Engineer: The target is a bacterial PIN domain-containing protein.

Target sequence: MTFLLDTNLLLWSVFERMRVPPAAVELLLDPSNDFVFSVASIWEVAIKSAKHPQTFFADAAKLRSSLLSLGYLELLIASEHAIASAGLPFHHRDPFDRLLVAQAIVEDLRLLTVDGGLTAYSSLIAAV

Starting minibinder sequence: SIMEKYKEKLAEISMDDEEFYENLVRLMEEAAKDMGLNNARAKQIVEFVKDAMKEIKEGGQGRAAKESAKFIFLLALYELIRLKRKLEAQ

Structure prediction before any mutation:
Amino acid sequence: MTFLLDTNLLLWSVFERMRVPPAAVELLLDPSNDFVFSVASIWEVAIKSAKHPQTFFADAAKLRSSLLSLGYLELLIASEHAIASAGLPFHHRDPFDRLLVAQAIVEDLRLLTVDGGLTAYSSLIAAV
Amino acid sequence: SIMEKYKEKLAEISMDDEEFYENLVRLMEEAAKDMGLNNARAKQIVEFVKDAMKEIKEGGQGRAAKESAKFIFLLALYELIRLKRKLEAQ
């Protein structure tokens, strides 16, 4: 099965394994699954690291290179994804999370997330 | 299976060993060799593990760091297994 991962699961799986929920660990360590990361998550990390250069522990370039080395597929942002995100109900206000939800819906991908509030958007959204 | 073999070998590496991180790198190199993987992609995966273990080791010696190292090892092991399956399917 192919999963789009939220930004926290990407960061935690590479840098802070103890924060990965047990259910997510089981999926990540299942060889039948494939994983996708969005450029939106890379951009979110880049913004956070630029705002907090001495305290934010992750580098966006390092995250991306690590995910690619682990065989994860990079999902680019298309205009279609951005347009779809504007049409989402306001159950959730974070623009990065809204874009991930929109990408999951447009691309027919399951979004794996630690934010149960996102499940209101679609049955494609799986909370861990 | 190769996955079970290397999960068992990983579990045998003591977290108290002074060479814990070096032992993880050696085990990854062994796994790649055991799978017959010596192409450029396999070397990139092994180098990724080597670099990751160095960075984790420099960041701390606690149990959390060592659990993160074991998790990265397993993720990389899965990528080697997927590479092997792709080459066998060709």

Analyst: Every structure here, and every verdict on binding, is computed rather than measured.

Engineer: What does Arg41Glu + Arg82Lys do to the binder?

Analyst: The mutant is predicted to bind far more weakly, so the start remains the incumbent. Arg41, in helix 3, hydrogen-bonds to the backbone of target Leu68 and Ser69. Arg82, in helix 4, bonds to the backbone of target Asn33 and forms a salt bridge with Asp34. With one charge reversed and the other carried by lysine, the binder cannot be placed reliably, and neither swap can be singled out.

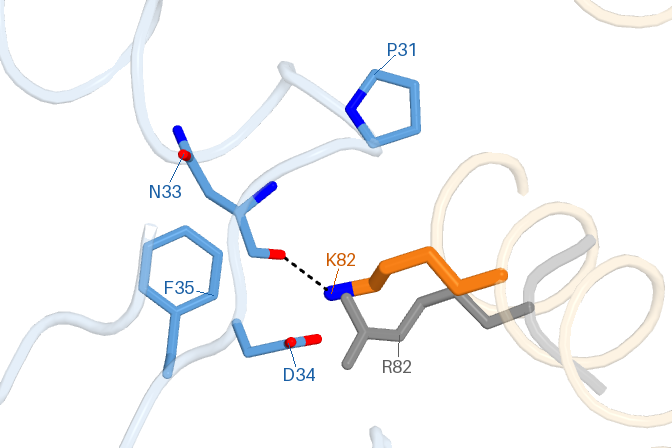
Arg82Lys is shown near target Pro31, Asn33 and Asp34, with the old side chain gray, the new one orange and target residues blue. In every panel, a dashed line is a polar contact in that particular model; the text goes by what most predictions agree on, which may be fewer bonds.

Engineer: How about Asp34Glu + Ser68Asn?

Analyst: That brings a large predicted gain and becomes the incumbent. Binder position 34, in helix 2, has no lasting target contact either way. In helix 4, Ser68 only grazes the target's Phe15 to Arg17, whereas Asn68 hydrogen-bonds to the Arg17 backbone. The longer amide plausibly explains the gain, though the swaps come together.

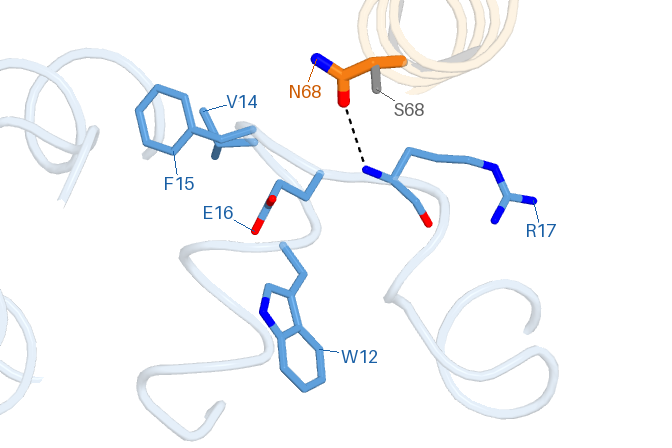
Ser68Asn is shown with target Trp12 and Val14 through Arg17.

Engineer: And adding Met15Glu + Ala52Met?

Analyst: This mutant is predicted to bind more tightly, and both swaps carry forward. The binder's loop position 15 makes no steady contact before or after. In helix 3, Met52 just reaches target Val14, Lys62 and Ser66, which alanine does not, and binder Asn68 adds a hydrogen bond to the target's Val14 backbone. Methionine may fill a gap, but its share is uncertain.

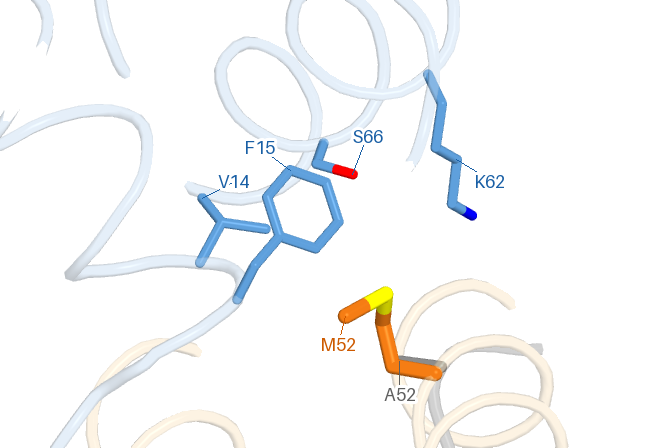
Ala52Met appears beside target Val14, Phe15, Lys62 and Ser66.

Engineer: What happens with Gln61Gly?

Analyst: Predicted binding is essentially unchanged, and the incumbent keeps Gln61. Neither residue in this binder loop engages the target steadily, which may be why losing the side chain matters little.

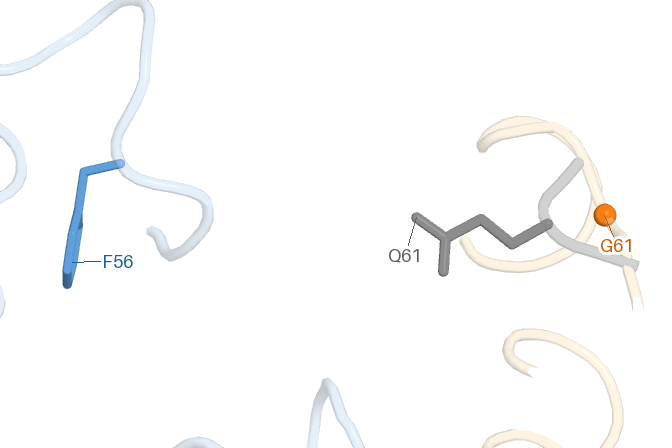
Gln61Gly is drawn with target Phe56.

Engineer: How does Phe48Leu + Asn68Glu fare?

Analyst: It suffers a large predicted loss. In the incumbent, Phe48 of helix 3 rests against target Ser66, Ser69 and Leu70, while Asn68 bonds to the backbone of target Val14 and Arg17 and lies against Phe15 and Arg17. The mutant has no dependable bound structure, so reduced packing and a misplaced negative charge are only possible causes.

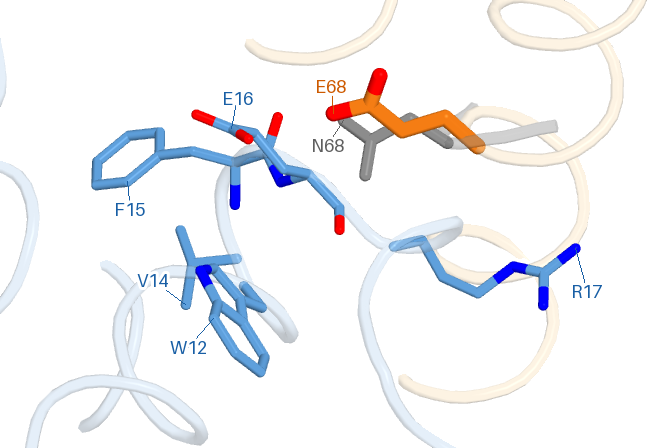
Asn68Glu is shown near target Val14, Phe15, Glu16 and Arg17.

Engineer: What about Phe48Val + Phe71Leu?

Analyst: It is predicted to bind much more weakly. Besides the ring at 48, it removes that of Phe71 in helix 4, which nestles among target Ser13, Arg17, Leu28 and Leu29. Both replacements are hydrophobic, suggesting that size or shape matters too, but the mutant's placement is too uncertain to show new contacts.

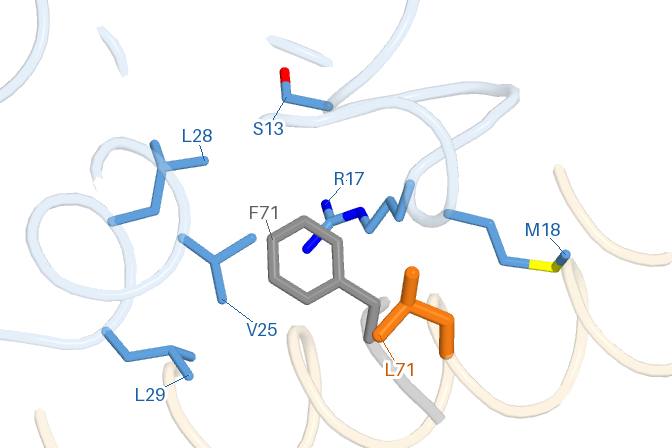
Phe71Leu appears among target Ser13, Arg17, Leu28 and Leu29.

Engineer: And Asn68Asp + Phe71Leu?

Analyst: The predicted loss is large, with no trustworthy binding arrangement. Binder Asn68 and Phe71 both engage target Arg17, so changing the amide and the ring together may loosen the hold on that loop.

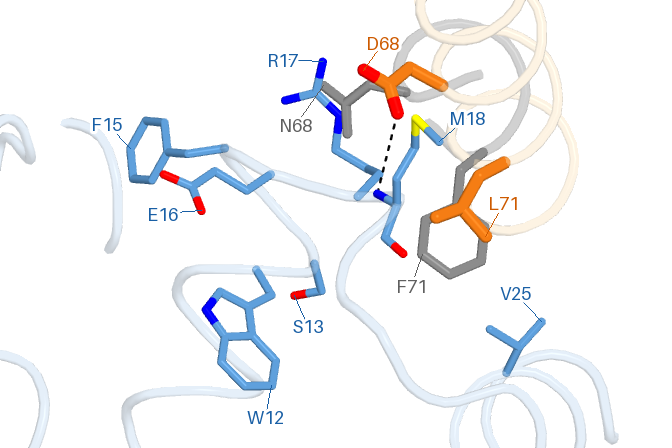
Asn68Asp + Phe71Leu is drawn with target Ser13, Phe15, Arg17 and Val25.

Engineer: What comes of Glu67Tyr + Phe71Asp?

Analyst: Binding is predicted to be far weaker. Glu67, in helix 4, normally leans on target Met18, and the mutant's contacts cannot be assigned. Putting a carboxylate where Phe71 meets the target's leucines is probably costly, since it must shed water, though the tyrosine could contribute.

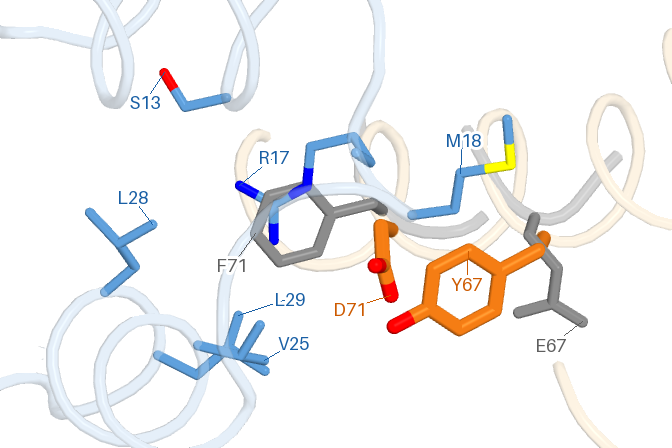
Glu67Tyr + Phe71Asp is shown with target Arg17, Met18, Leu28 and Leu29.

Engineer: How about Ile72Thr + Glu79Trp?

Analyst: That is a large predicted loss. In the incumbent's helix 4, Ile72 contacts target Val14, and Glu79 lies against target Leu70 and Gly71. Threonine may weaken a hydrophobic contact and tryptophan may be too bulky, but no reliable complex emerges to support either idea.

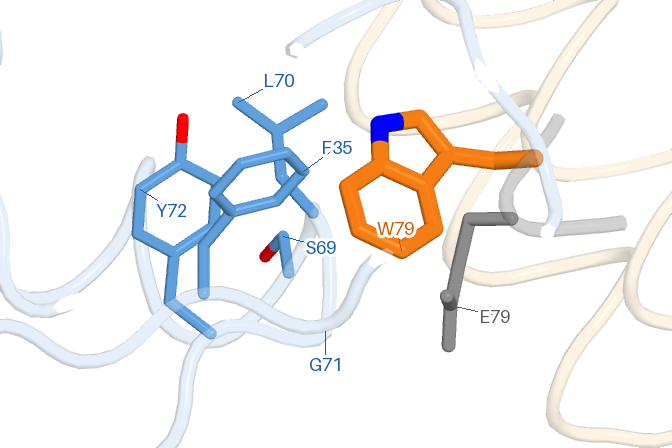
Glu79Trp appears near target Phe35, Leu70, Gly71 and Tyr72.

Engineer: What does Leu75Phe + Glu79Arg give?

Analyst: A mutant predicted to bind much more weakly. Leu75, in helix 4, touches target Leu28 and Leu70, and phenylalanine adds Phe35 and Tyr72. Arg79 trades target Gly71 for Phe35 and bonds to the Asn33 backbone. Binder Lys86 gains a salt bridge with target Asp34, and binder Arg82 a bond to the target's Pro31 backbone. However, Asn68 loses its packing and shifts one bond from target Val14 to Phe15. The new contacts may come at the expense of the fit around Asn68.

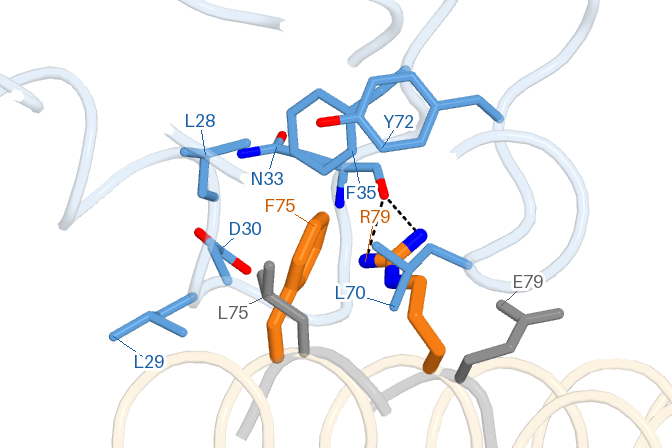
Leu75Phe + Glu79Arg is shown with target Leu28, Asn33, Phe35, Leu70 and Tyr72.

Engineer: And Glu79Trp + Arg82Phe?

Analyst: The result is a large predicted loss. Arg82 only brushes target Pro31, Asn33 and Leu70 in this incumbent, and Glu79 sits against Leu70 and Gly71. Two aromatic rings may fit poorly along this stretch of target backbone, although where the mutant sits is unresolved.

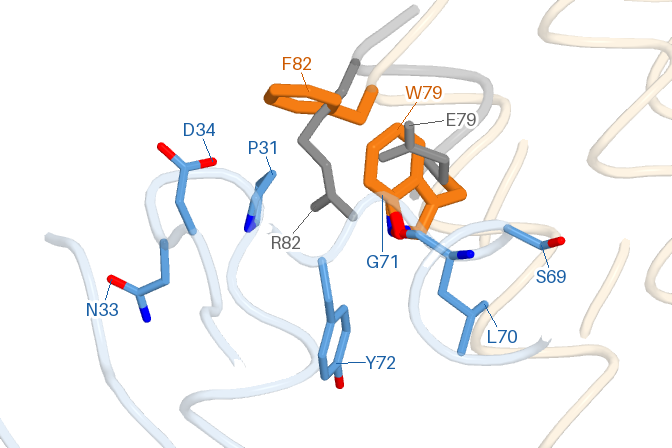
Glu79Trp + Arg82Phe is drawn beside target Pro31, Asn33, Leu70 and Gly71.

Engineer: What about Asn68Asp alone?

Analyst: It is predicted to bind more weakly, so Asn68 stays. Aspartate keeps a bond to the target's Arg17 backbone but loses the one to Val14, along with the packing against Phe15 and Arg17. The two side chains are similar in size, which points to the lost hydrogen-bond donor or the added charge. The loss is smaller than with Asn68Asp + Phe71Leu, suggesting that Phe71Leu does harm of its own.

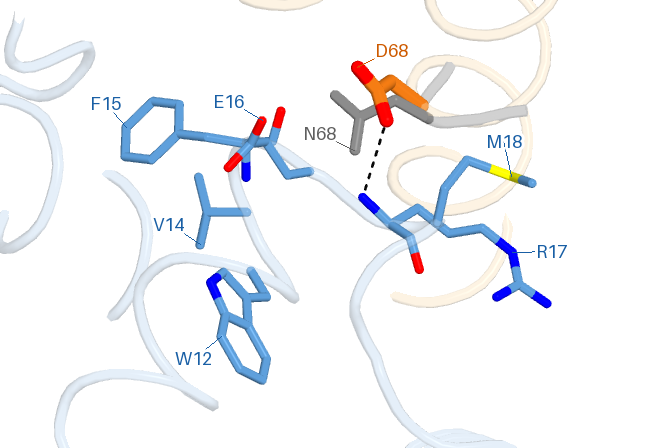
Asn68Asp appears with target Val14, Phe15, Glu16 and Arg17.

Engineer: How does Asp51Thr + Phe71Ile turn out?

Analyst: Predicted binding falls sharply, and the binder docks differently. In helix 3, Thr51 lacks the faint contact of Asp51 with target Lys62. Ile71 leaves the phenylalanine's site and merely skims target Leu11, Phe15 and Ala58. Perhaps the ring helps fix the binder's orientation, though this pair does not isolate it.

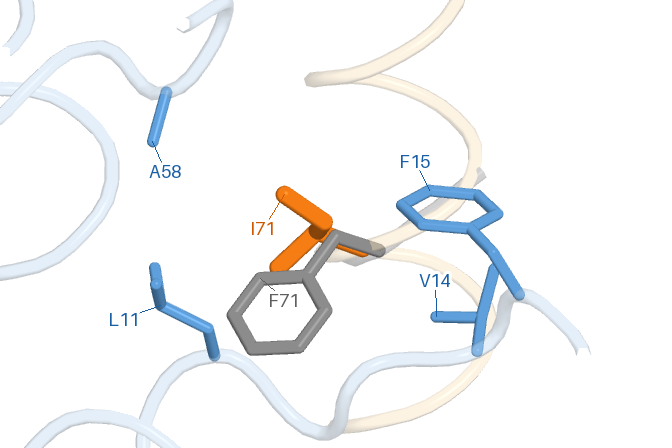
Phe71Ile is shown near target Leu11, Phe15 and Ala58, with the old binder laid onto the new pose.

Engineer: What happens with Arg41Val + Gln44Phe?

Analyst: This mutant is predicted to bind far more weakly. Both helix 3 positions disengage: Arg41's bonds to the backbone of target Leu68 and Ser69 vanish, as does Gln44's light touch on Ser69. Neither new side chain can donate a hydrogen bond, which may account for the loss.

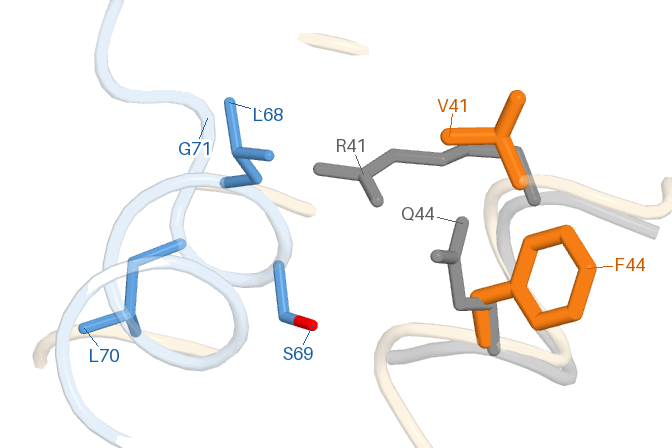
Arg41Val + Gln44Phe is drawn with target Leu68 through Gly71.

Engineer: And Phe48Leu + Ile72Leu?

Analyst: It gives a large predicted loss. Leu48 still meets target Ser66, Ser69 and Leu70, but position 72 moves from target Val14 to Leu70. Binder Asn68 also loses its bond to target Val14 and its packing against Phe15 and Arg17, instead bonding to the Phe15 backbone and touching Glu16. Even conservative swaps seem able to unsettle this region.

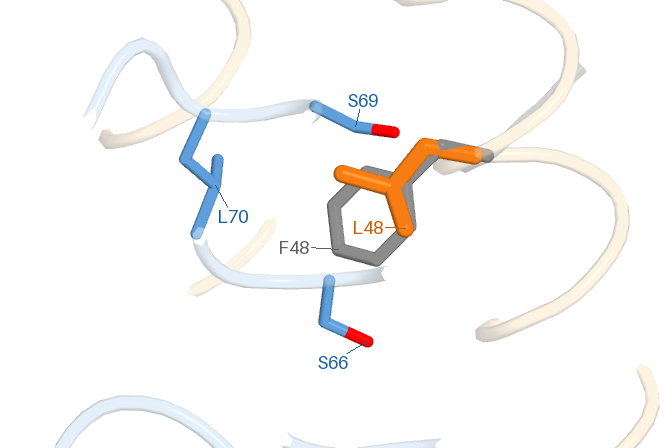
Phe48Leu appears beside target Ser66, Ser69 and Leu70.

Engineer: What does Ala76Leu do?

Analyst: The mutant is predicted to bind much more weakly. Ala76, in helix 4, scarcely reaches target Leu70, while leucine presses against it. Meanwhile binder Arg41 loses its bond to target Leu68 and its packing with Ser69, and binder Asn68 loses its bond to target Val14. The added bulk probably nudges the binder out of position.

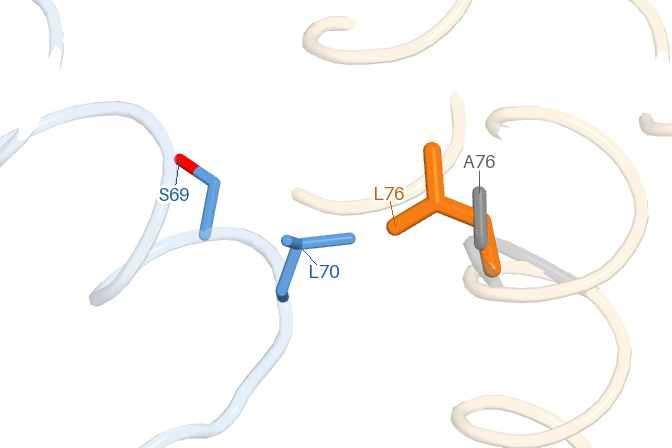
Ala76Leu is shown with target Ser69 and Leu70.

Engineer: How about Arg82Met?

Analyst: There is a large predicted loss. Arginine's light contacts with target Pro31, Asn33 and Leu70 shrink to Pro31 alone, which hardly explains so big an effect. Its positive charge near target Asp34 may matter, or its ability to donate hydrogen bonds.

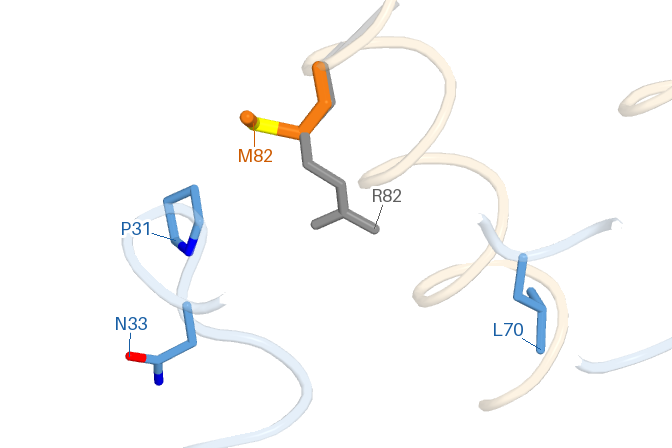
Arg82Met is drawn near target Pro31, Asn33 and Leu70.

Engineer: What comes of Tyr78Ala?

Analyst: It is predicted to bind far more tightly and becomes the incumbent. Tyr78, in helix 4, lies against target Leu29 and Pro31, whereas alanine only grazes those and Leu28. Its neighbours gain contacts: Leu75 with target Ser13, Ile81 with target Pro31, and Arg82 through a bond to the target's Leu70 backbone. Binder Arg41 gives up its bond to target Leu68 and its packing with Ser69. Removing the ring may let helix 4 settle more snugly, outweighing that cost.

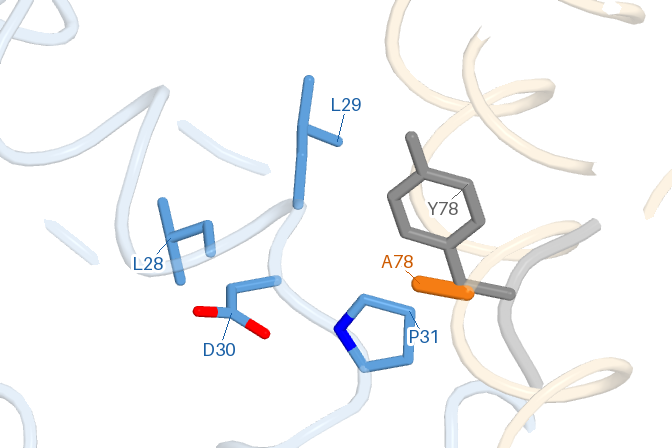
Tyr78Ala appears with target Leu28 through Pro31.

Engineer: And Phe71Val on that incumbent?

Analyst: The predicted loss is large, so Phe71 stays. The ring contacts target Ser13, Arg17, Val25, Leu28 and Leu29, while valine keeps only Arg17. Binder Arg41 regains its bond to target Leu68, but Arg82 loses one to the target's Asn33 backbone. This lone swap suggests that valine is too short to reach the hydrophobic patch.

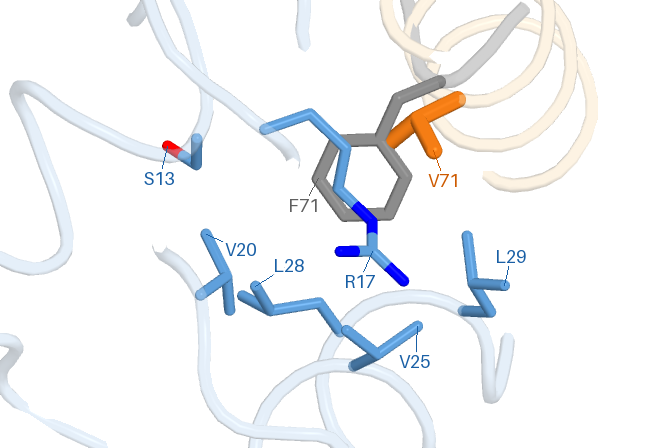
Phe71Val is shown among target Ser13, Arg17, Val25, Leu28 and Leu29.

Engineer: Which design is best overall?

Analyst: The one carrying Met15Glu + Asp34Glu + Ala52Met + Ser68Asn + Tyr78Ala. It is predicted to bind far more tightly than the start, with a confidently modelled interface.

Its sequence: SIMEKYKEKLAEISEDDEEFYENLVRLMEEAAKEMGLNNARAKQIVEFVKDMMKEIKEGGQGRAAKENAKFIFLLALAELIRLKRKLEAQ

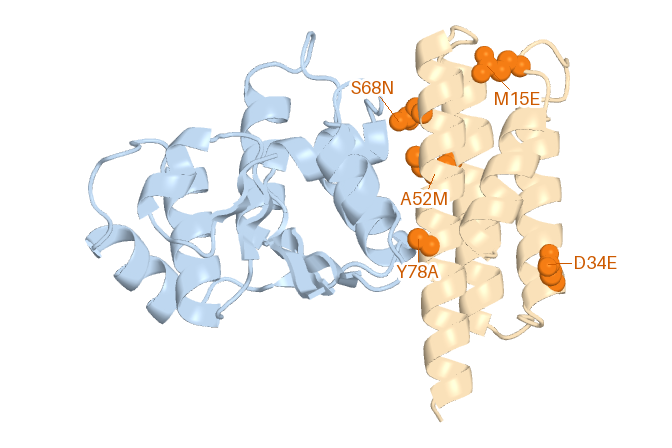
The whole final complex shows the target in pale blue and the binder in pale orange, with side chains that differ from the start as orange spheres.

Engineer: So what does this target want from a binder?

Analyst: The predictions favor a closely seated helix 4 with a hydrophobic centre flanked by hydrogen bonds to the target backbone. At the centre, Phe71 supplies an aromatic ring for target Val25, Leu28 and Leu29, supported by the aliphatic Ile72, Leu74 and Leu75. On one side, the neutral amide of Asn68 suits target Val14 and Arg17. On the other, Arg82 bonds to target Asn33 and Leu70, and a small residue at 78 appears to let Ile81 reach target Pro31.

Helix 3 contributes Phe48 against target Ser66, Ser69 and Leu70, and Arg41 at the Ser69 backbone. Their preferences are less certain because they change only in pairs, as do Glu67, Ile72, Leu75 and Glu79. The salt bridge from binder Glu55 to target Lys62 is present but untested.

The predictions disfavor shrinking Phe71, putting an acid at 68, enlarging Ala76 to leucine and making position 82 hydrophobic. Here, added bulk can create contacts and still weaken predicted binding, while trimming a side chain can strengthen it.